# Mutating a nanobody against a MoaD/ThiS family protein

A site that combines an exposed strand with the end of a helix poses a mixed chemical problem: backbone groups need hydrogen-bond partners, while aliphatic side chains lie among charged ones that are costly to bury. Here the site belongs to a MoaD/ThiS family protein from a Candidatus Bathyarchaeota archaeon, and the binder is a nanobody. Every structure and binding outcome below is computed, and none is measured.

Target sequence: MRIKVFIQRIGETRLIELEENSNIEKLLKILGISPSEVVPVKNGIIVTEKEVLRDGDEIRLLSVVSGG

Starting nanobody: DVQLVESGGGLVQAGGSLRVSCAASGRTDSISTMGWFRQAPGKEREFVAAIILINGRTYYADSVKGRFTISRDSAKNTVYLQMNSLKPEDTAVYYCAATDIISEKGIRKPKEYSYWGQGTQVTVSS

The two are predicted to dock like this:
């Protein structure tokens, strides 16, 4: 499956290829991002690292240290 | 509209070193992975090395591990391949490739790469 991920720290969106039933935790490992450094948002809703991803989900990784 | 331009190929004696570069230009904001492939005469294109740009993670073919190093210029979408301890069997056209997808399983596969350079010849003489 393929998802778009906005990464606030770099201000850019990336396309990530994941195995089916991957979750936010697996996504963060692929990107090399510590779970404690971001707030994951799936389709406008804050989620945990255990949230399972589906093809076409829109993910935003908001920086914990960024005030905007 | 991404253009990839390789440079730095040439003729070198066995045991020698050579550094090739690949500069990306155009719409580079979406490029997530860059890699090197090579093709010797009469053979299929084979994976050499790749780097995921956001985290710097690198991947190598077994035949080049310990001898080749892929790196990047953090200020530019430019990657380098440092080739040490070169052997005649390293003789090939070396192609730079790029894709906008991050895929650990696909990183070694030529068909996963959307952008390709024209290649630079590396010739290793005995």
């Amino acid at each position: 499956m393929r998802i778009k991920v906005f990464i606030q720290r770099i201000g850019e969106t990336r396309l990530i290829e994941l195995e089916e039933n991957s979750n936010i935790e697996k996504l963060l490992k692929i990107l090399g991002i510590s779970p404690s450094e971001v707030v994951p948002v799936k389709n406008g809703i804050i989620v945990t690292e255990k949230e399972v991803l589906r093809d076409g989900d829109e993910i935003r990784l908001l920086s914990v240290v960024s005030g905007g | 509209d991404v253009q990839l331009v390789e440079s730095g190929g040439g003729l070198v004696q066995a045991g020698g070193s050579l550094r090739v570069s690949c500069a990306a230009s155009g719409r580079t904001d979406s490029i997530s992975t860059m890699g090197w492939f090579r093709q010797a005469p009469g053979k299929e294109r084979e994976f050499v090395a790749a780097i995921i740009l956001i985290n710097g993670r690198t991947y190598y073919a077994d035949s080049v591990k310990g001898r080749f190093t892929i790196s990047r210029d953090s200020a530019k979408n430019t990657v380098y391949l440092q080739m040490n301890s070169l052997k005649p069997e390293d003789t090939a056209v070396y192609y730079c490739a790029a894709t906008d997808i991050i895929s650990e399983k696909g990183i070694r596969k030529p068909k996963e790469y959307s952008y390709w350079g024209q290649g630079t010849q590396v010739t290793v003489s005995s």

Numbering is sequential along each chain and follows no antibody scheme. Each design is compared with the parent sequence, meaning the best so far.

## I107P

Predicted binding for the I107P variant shows a loss relative to the parent sequence. I107 in CDR3 has no stable target contact, yet with proline the nanobody cannot be placed reliably. The contacts do not explain this, though proline may restrict the loop's shape.

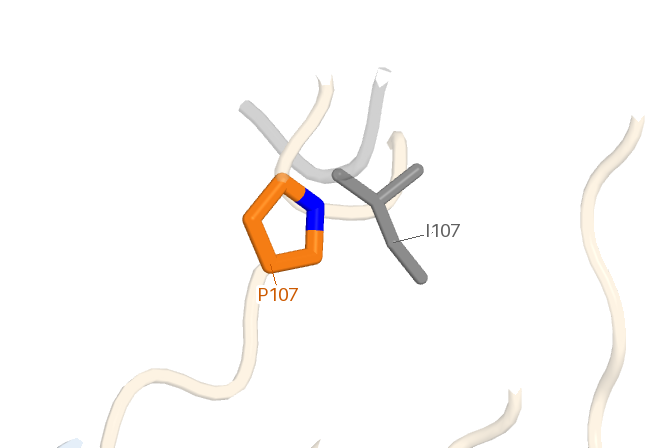
I107P, with the old side chain gray and the new one orange; target residues, blue in close-ups, are too distant to be drawn. These views use one predicted model apiece and draw its polar contacts as dashes; the discussion ignores those that don't recur across predictions.

## N55Y and K105N

Incorporating N55Y and K105N is predicted to reduce affinity. N55 in CDR2 hydrogen-bonds to the backbone of target I30 and rests against target L31, while K105 in CDR3 lies against target E19. The variant has no dependable binding mode. Tyrosine may fit poorly at the helix end, but either mutation could be responsible.

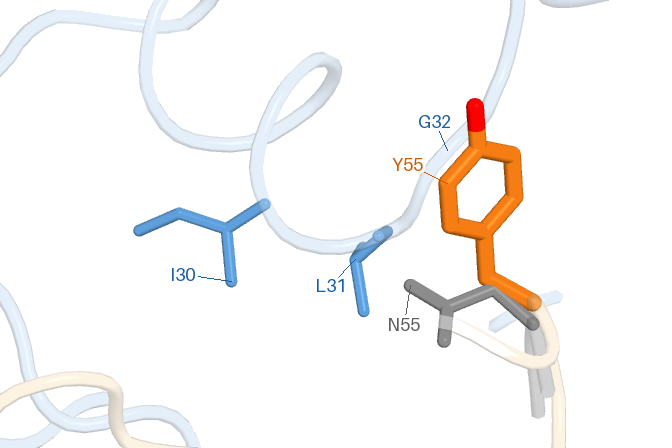
N55Y beside target I30, L31 and G32.

## D29E and N55Q

If D29E and N55Q are introduced, the computed verdict for binding is improvement. In CDR1, E29 keeps the backbone hydrogen bond to target R14 and sheds D29's close approach to the like-charged target E12. Q55 retains the contacts with target I30 and L31 and also reaches target G32. Each side chain is one methylene longer, so reduced repulsion, added packing or both may help. Both mutations enter the parent sequence.

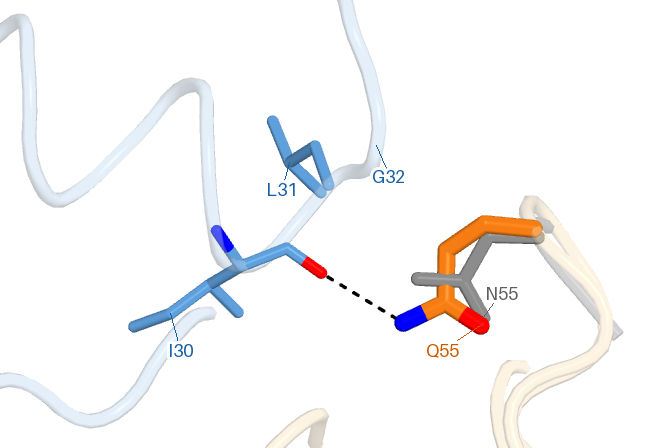
N55Q with target I30, L31 and G32.

## S30D and I102P

Swapping in S30D and I102P leaves the nanobody a much weaker predicted binder. S30 in CDR1 only grazes target R14, whereas I102 in CDR3 sits against target R14 and I16 and pairs its backbone with those of target L15 and E17. No reliable complex emerges for the variant. Proline lacks an amide hydrogen and plausibly breaks this pairing, although S30D may contribute.

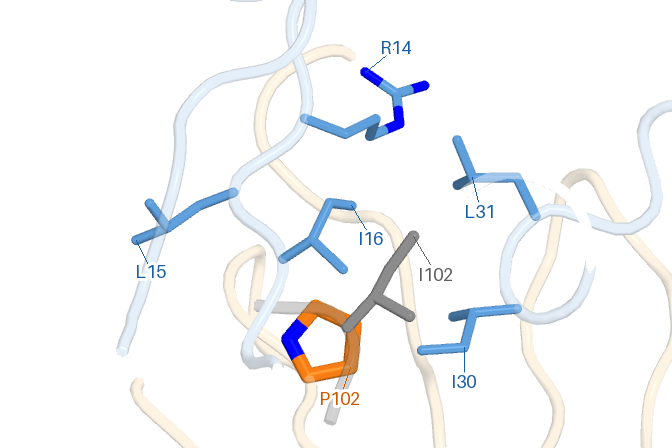
I102P laid onto the earlier design's pose, with target R14, L15, I16, I30 and L31.

## S32Y and D100K

For the S32Y and D100K variant, the result is a large loss in modelled binding. S32 in CDR1 hydrogen-bonds to target R14, and D100 in CDR3 brushes target L15. The variant's placement is uncertain. A bulky ring may crowd target R14, or lysine may bring unwelcome positive charge near it.

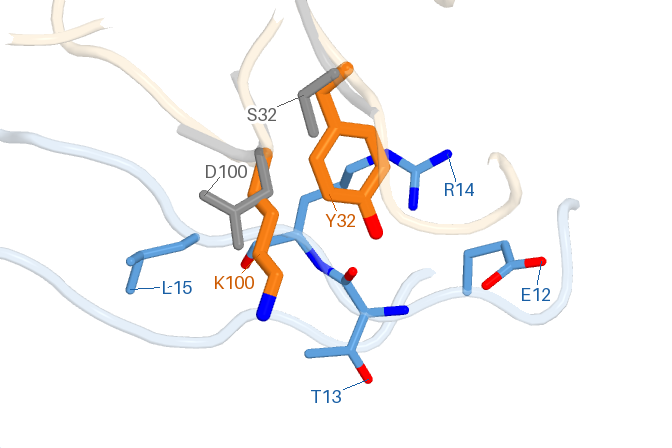
S32Y and D100K laid onto the earlier design's pose, with target E12, T13, R14 and L15.

## E29R and D100Y

Incorporating E29R and D100Y is expected to reduce affinity sharply. R29 keeps the backbone bond to target R14 and adds packing and a salt bridge with target E12, while Y100 settles against target L15. Elsewhere, binder R57 loses its hydrogen bond to the backbone of target K29. Binder E104 also approaches the like-charged target E19, although a similar pairing of binder E112 with target E17 disappears. The costs elsewhere may outweigh the attractive new contacts.

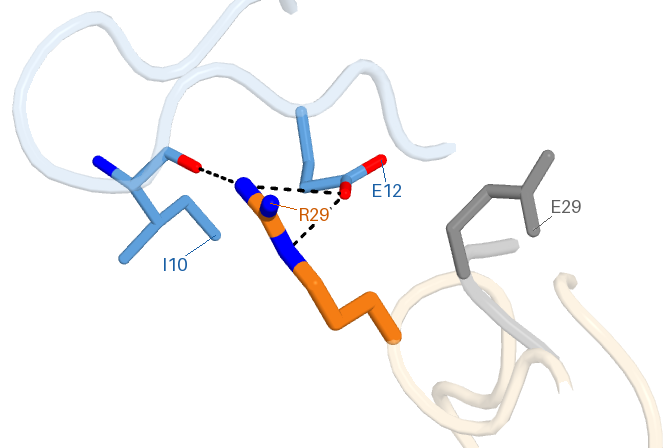
E29R near target I10 and E12.

## K111E

If K111E is introduced, predicted binding is essentially unchanged. Neither side chain at this CDR3 position makes a lasting target contact, which probably explains why a charge reversal is tolerated. The parent sequence keeps K111.

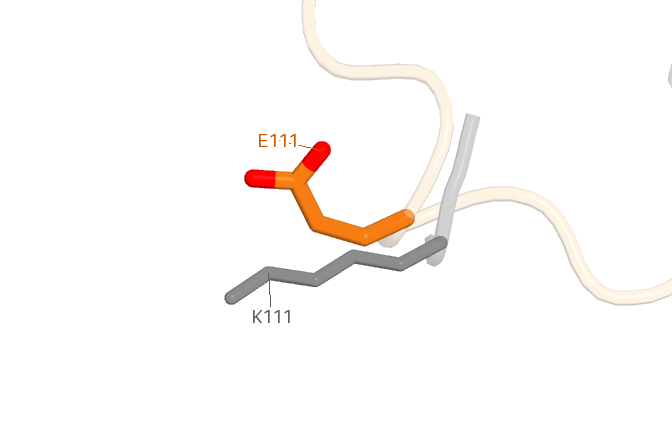
K111E, with no target residue near enough to be drawn.

## G106S and R108Y

Swapping in G106S and R108Y makes the nanobody a stronger predicted binder. In CDR3, S106 gains a hydrogen bond to target E17 where glycine has no persistent contact, and binder E112 no longer sits close to that carboxylate. Position 108 holds no steady contact before or after. The serine hydroxyl is the more visible explanation, but an indirect effect of Y108 remains possible. Both mutations are carried forward.

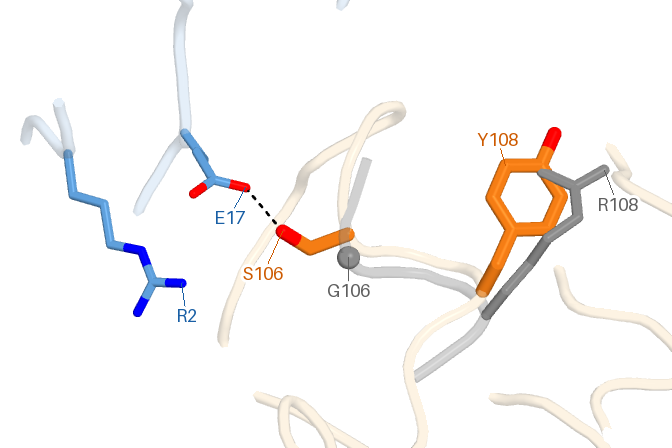
G106S and R108Y with target R2 and E17.

## K105S

Computed binding for the K105S variant is roughly at parity with the parent sequence. Serine replaces lysine's glancing contact with target E17 by a hydrogen bond. That carboxylate already has binder partners, so another donor may add little. K105 stays.

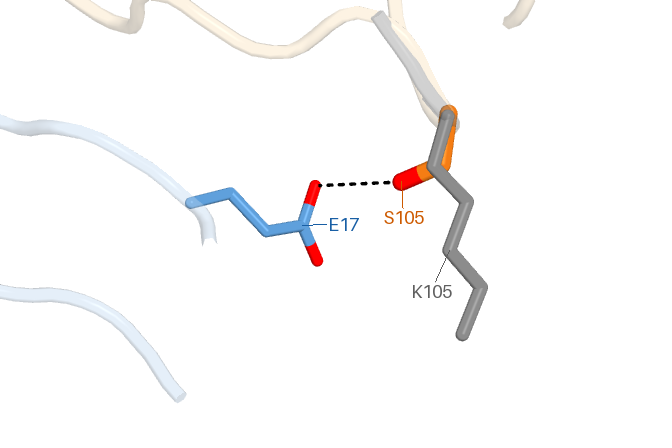
K105S beside target E17.

## E29Q and K105F

Incorporating E29Q and K105F does not appreciably alter predicted affinity. Q29 makes a backbone hydrogen bond to target R14, which E29 now only skims. F105 lies against target E17 and L18, more contact than lysine offers, but binder R57 loses its bond to the backbone of target K29. Gains and losses may cancel, and neither mutation is kept.

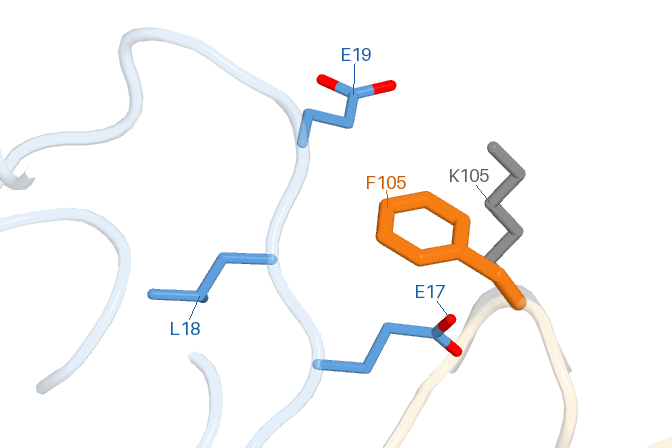
K105F with target E17, L18 and E19.

## I102Y

If I102Y is introduced, the verdict for modelled binding is severe impairment. Isoleucine fits against target R14 and I16 while its backbone pairs with target L15 and E17; with tyrosine, no trustworthy arrangement is found. This single mutation shows that the side chain matters, perhaps because its shape allows the backbones to meet.

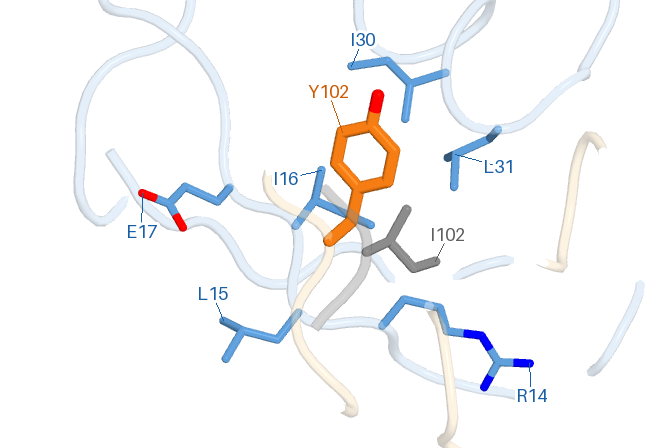
I102Y among target R14, L15, I16, E17, I30 and L31.

## I101V and I102F

Swapping in I101V and I102F is predicted to leave a far weaker binder. In the parent sequence, I101 of CDR3 rests on target L15, beside the backbone pairing at I102. The variant has no well-defined placement. Phenylalanine resembles tyrosine, making position 102 the likelier cause, though the smaller V101 may also lose packing.

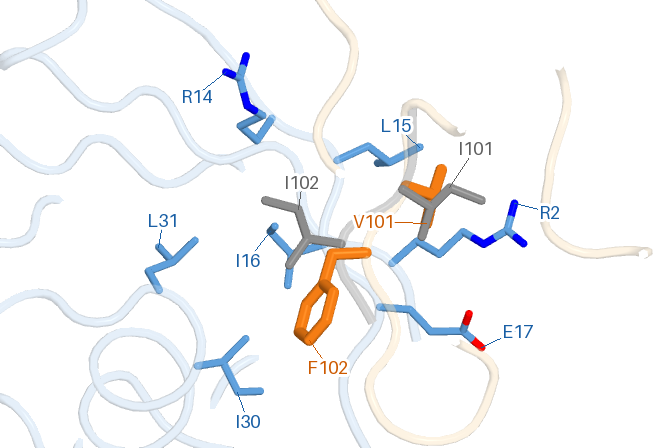
I101V and I102F with target R2, R14 to E17, I30 and L31.

## I54M and S103Y

For the I54M and S103Y variant, predicted binding falls far below that of the parent sequence. In CDR2, M54 keeps isoleucine's contact with target L31 and reaches target I7. In CDR3, Y103 still lies against target E17 but loses serine's hydrogen bond to it. Binder E104 gains bonds to the backbone of target E17 and E19, while nearing the latter's negative charge. The lost bond and added repulsion may dominate, but neither mutation is tested alone.

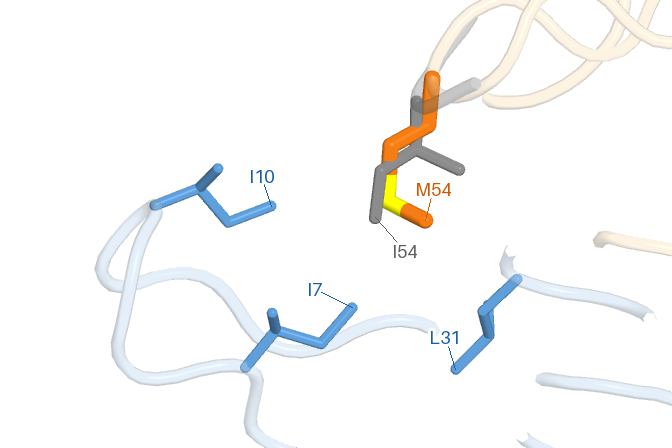
I54M with target I7, I10 and L31.

## Q55N and E112T

Incorporating Q55N and E112T lowers computed affinity. N55 retains the contacts with target I30 and L31 but no longer reaches target G32. In CDR3, T112 gives up the salt bridge that E112 now makes with target R2. Either loss could account for the result.

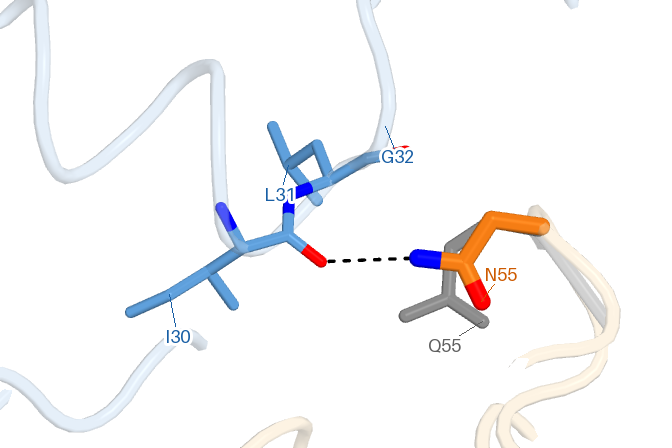
Q55N beside target I30, L31 and G32.

## I101F and I102Q

If I101F and I102Q are introduced, binding is expected to be greatly impaired. The two isoleucines cover target R14, L15 and I16, and without them the complex cannot be modelled with confidence. Glutamine puts a polar amide in largely aliphatic surroundings, and phenylalanine may crowd the strand; their effects cannot be separated.

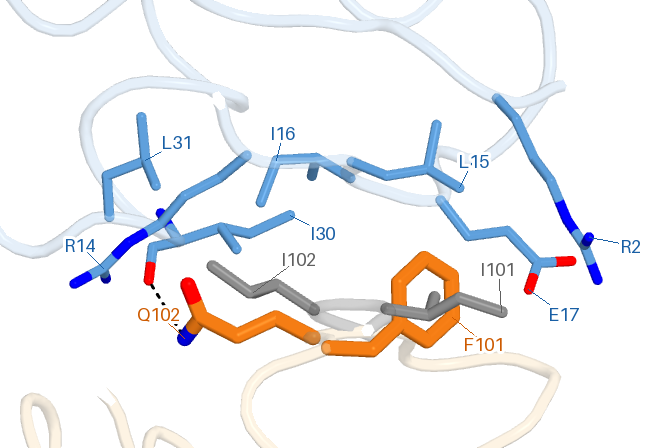
I101F and I102Q with target R2, R14 to E17, I30 and L31.

## E29K

Swapping in E29K leaves an about equally good predicted binder. K29 forms a backbone hydrogen bond to target R14, where E29 makes only slight contact. Such a bond needs no particular side chain, and charge here appears to matter little. E29 is retained.

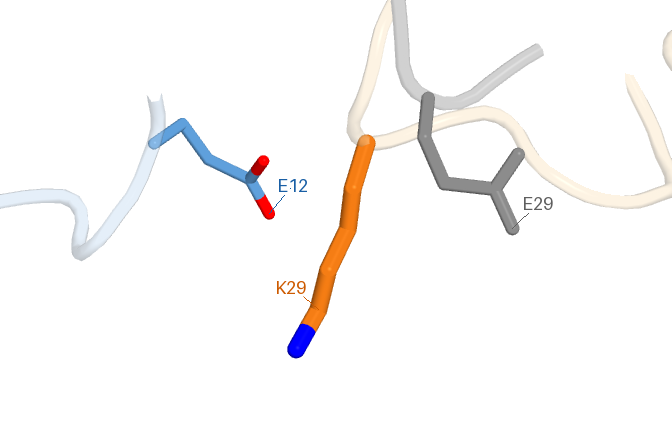
E29K near target E12.

## I101L

Modelled binding for the I101L variant shows a gain over the parent sequence. Leucine preserves the contact with target L15 and adds one with target R2. It has isoleucine's size but branches farther from the backbone, which probably lets it span both residues. I101L joins the parent sequence.

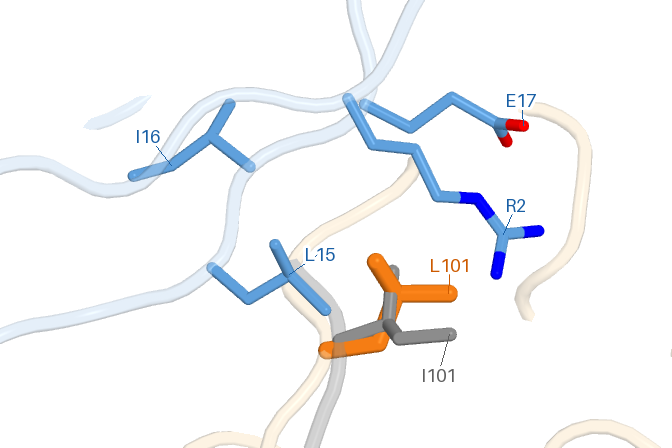
I101L with target R2, L15, I16 and E17.

## I102M

Incorporating I102M is predicted to reduce affinity greatly. Methionine keeps the backbone pairing with target L15 and E17 and the packing against target I16 and I30, but trades target R14 for target L31. That exchange alone hardly explains so large a loss. A flexible, unbranched chain may support the strand conformation less well than β-branched isoleucine.

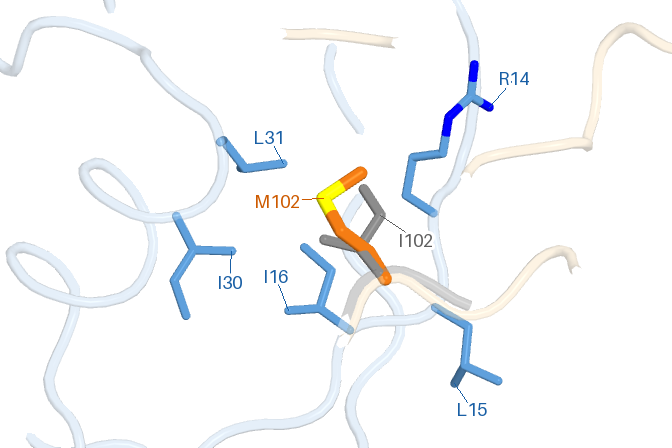
I102M among target R14, L15, I16, I30 and L31.

## The final design

The best design carries D29E, N55Q, I101L, G106S and R108Y. Its predicted binding is far better than that of the starting nanobody, and its interface is modelled with confidence.

Final sequence: DVQLVESGGGLVQAGGSLRVSCAASGRTESISTMGWFRQAPGKEREFVAAIILIQGRTYYADSVKGRFTISRDSAKNTVYLQMNSLKPEDTAVYYCAATDLISEKSIYKPKEYSYWGQGTQVTVSS

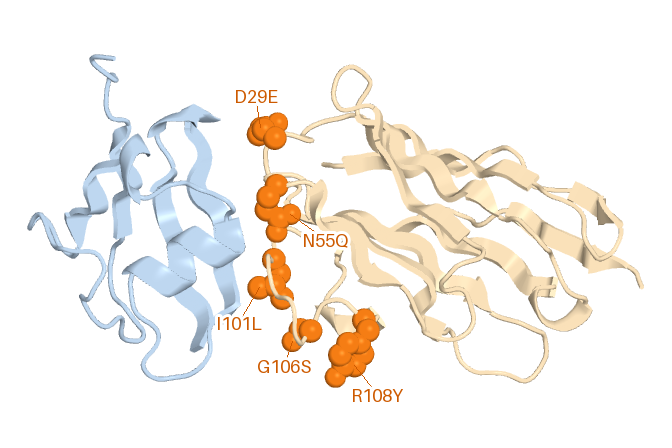
The final complex, with the target pale blue, the binder pale orange and side chains that differ from the start as orange spheres.

## What this target wants from a binder

The predictions favor a CDR3 that pairs its backbone with target L15 and E17, with isoleucine at binder position 102 and leucine at 101. Around this core, they favor small hydrogen-bond donors at 103 and 106 for target E17, and glutamate at 112 for target R2. At the helix end, the favored binder has aliphatic I54 against target L31 and the longer amide of Q55 reaching target I30 to G32. These preferences outside the core rest on paired mutations and are less certain.

The predictions argue against replacing I102, since every design that does so fares far worse. Proline at 107 is also disfavored, as are, more tentatively, bulky residues at 32, 55, 100 and 103. Binder positions 29, 105 and 111 tolerate changes of charge, and extra contacts alone do not ensure better predicted binding.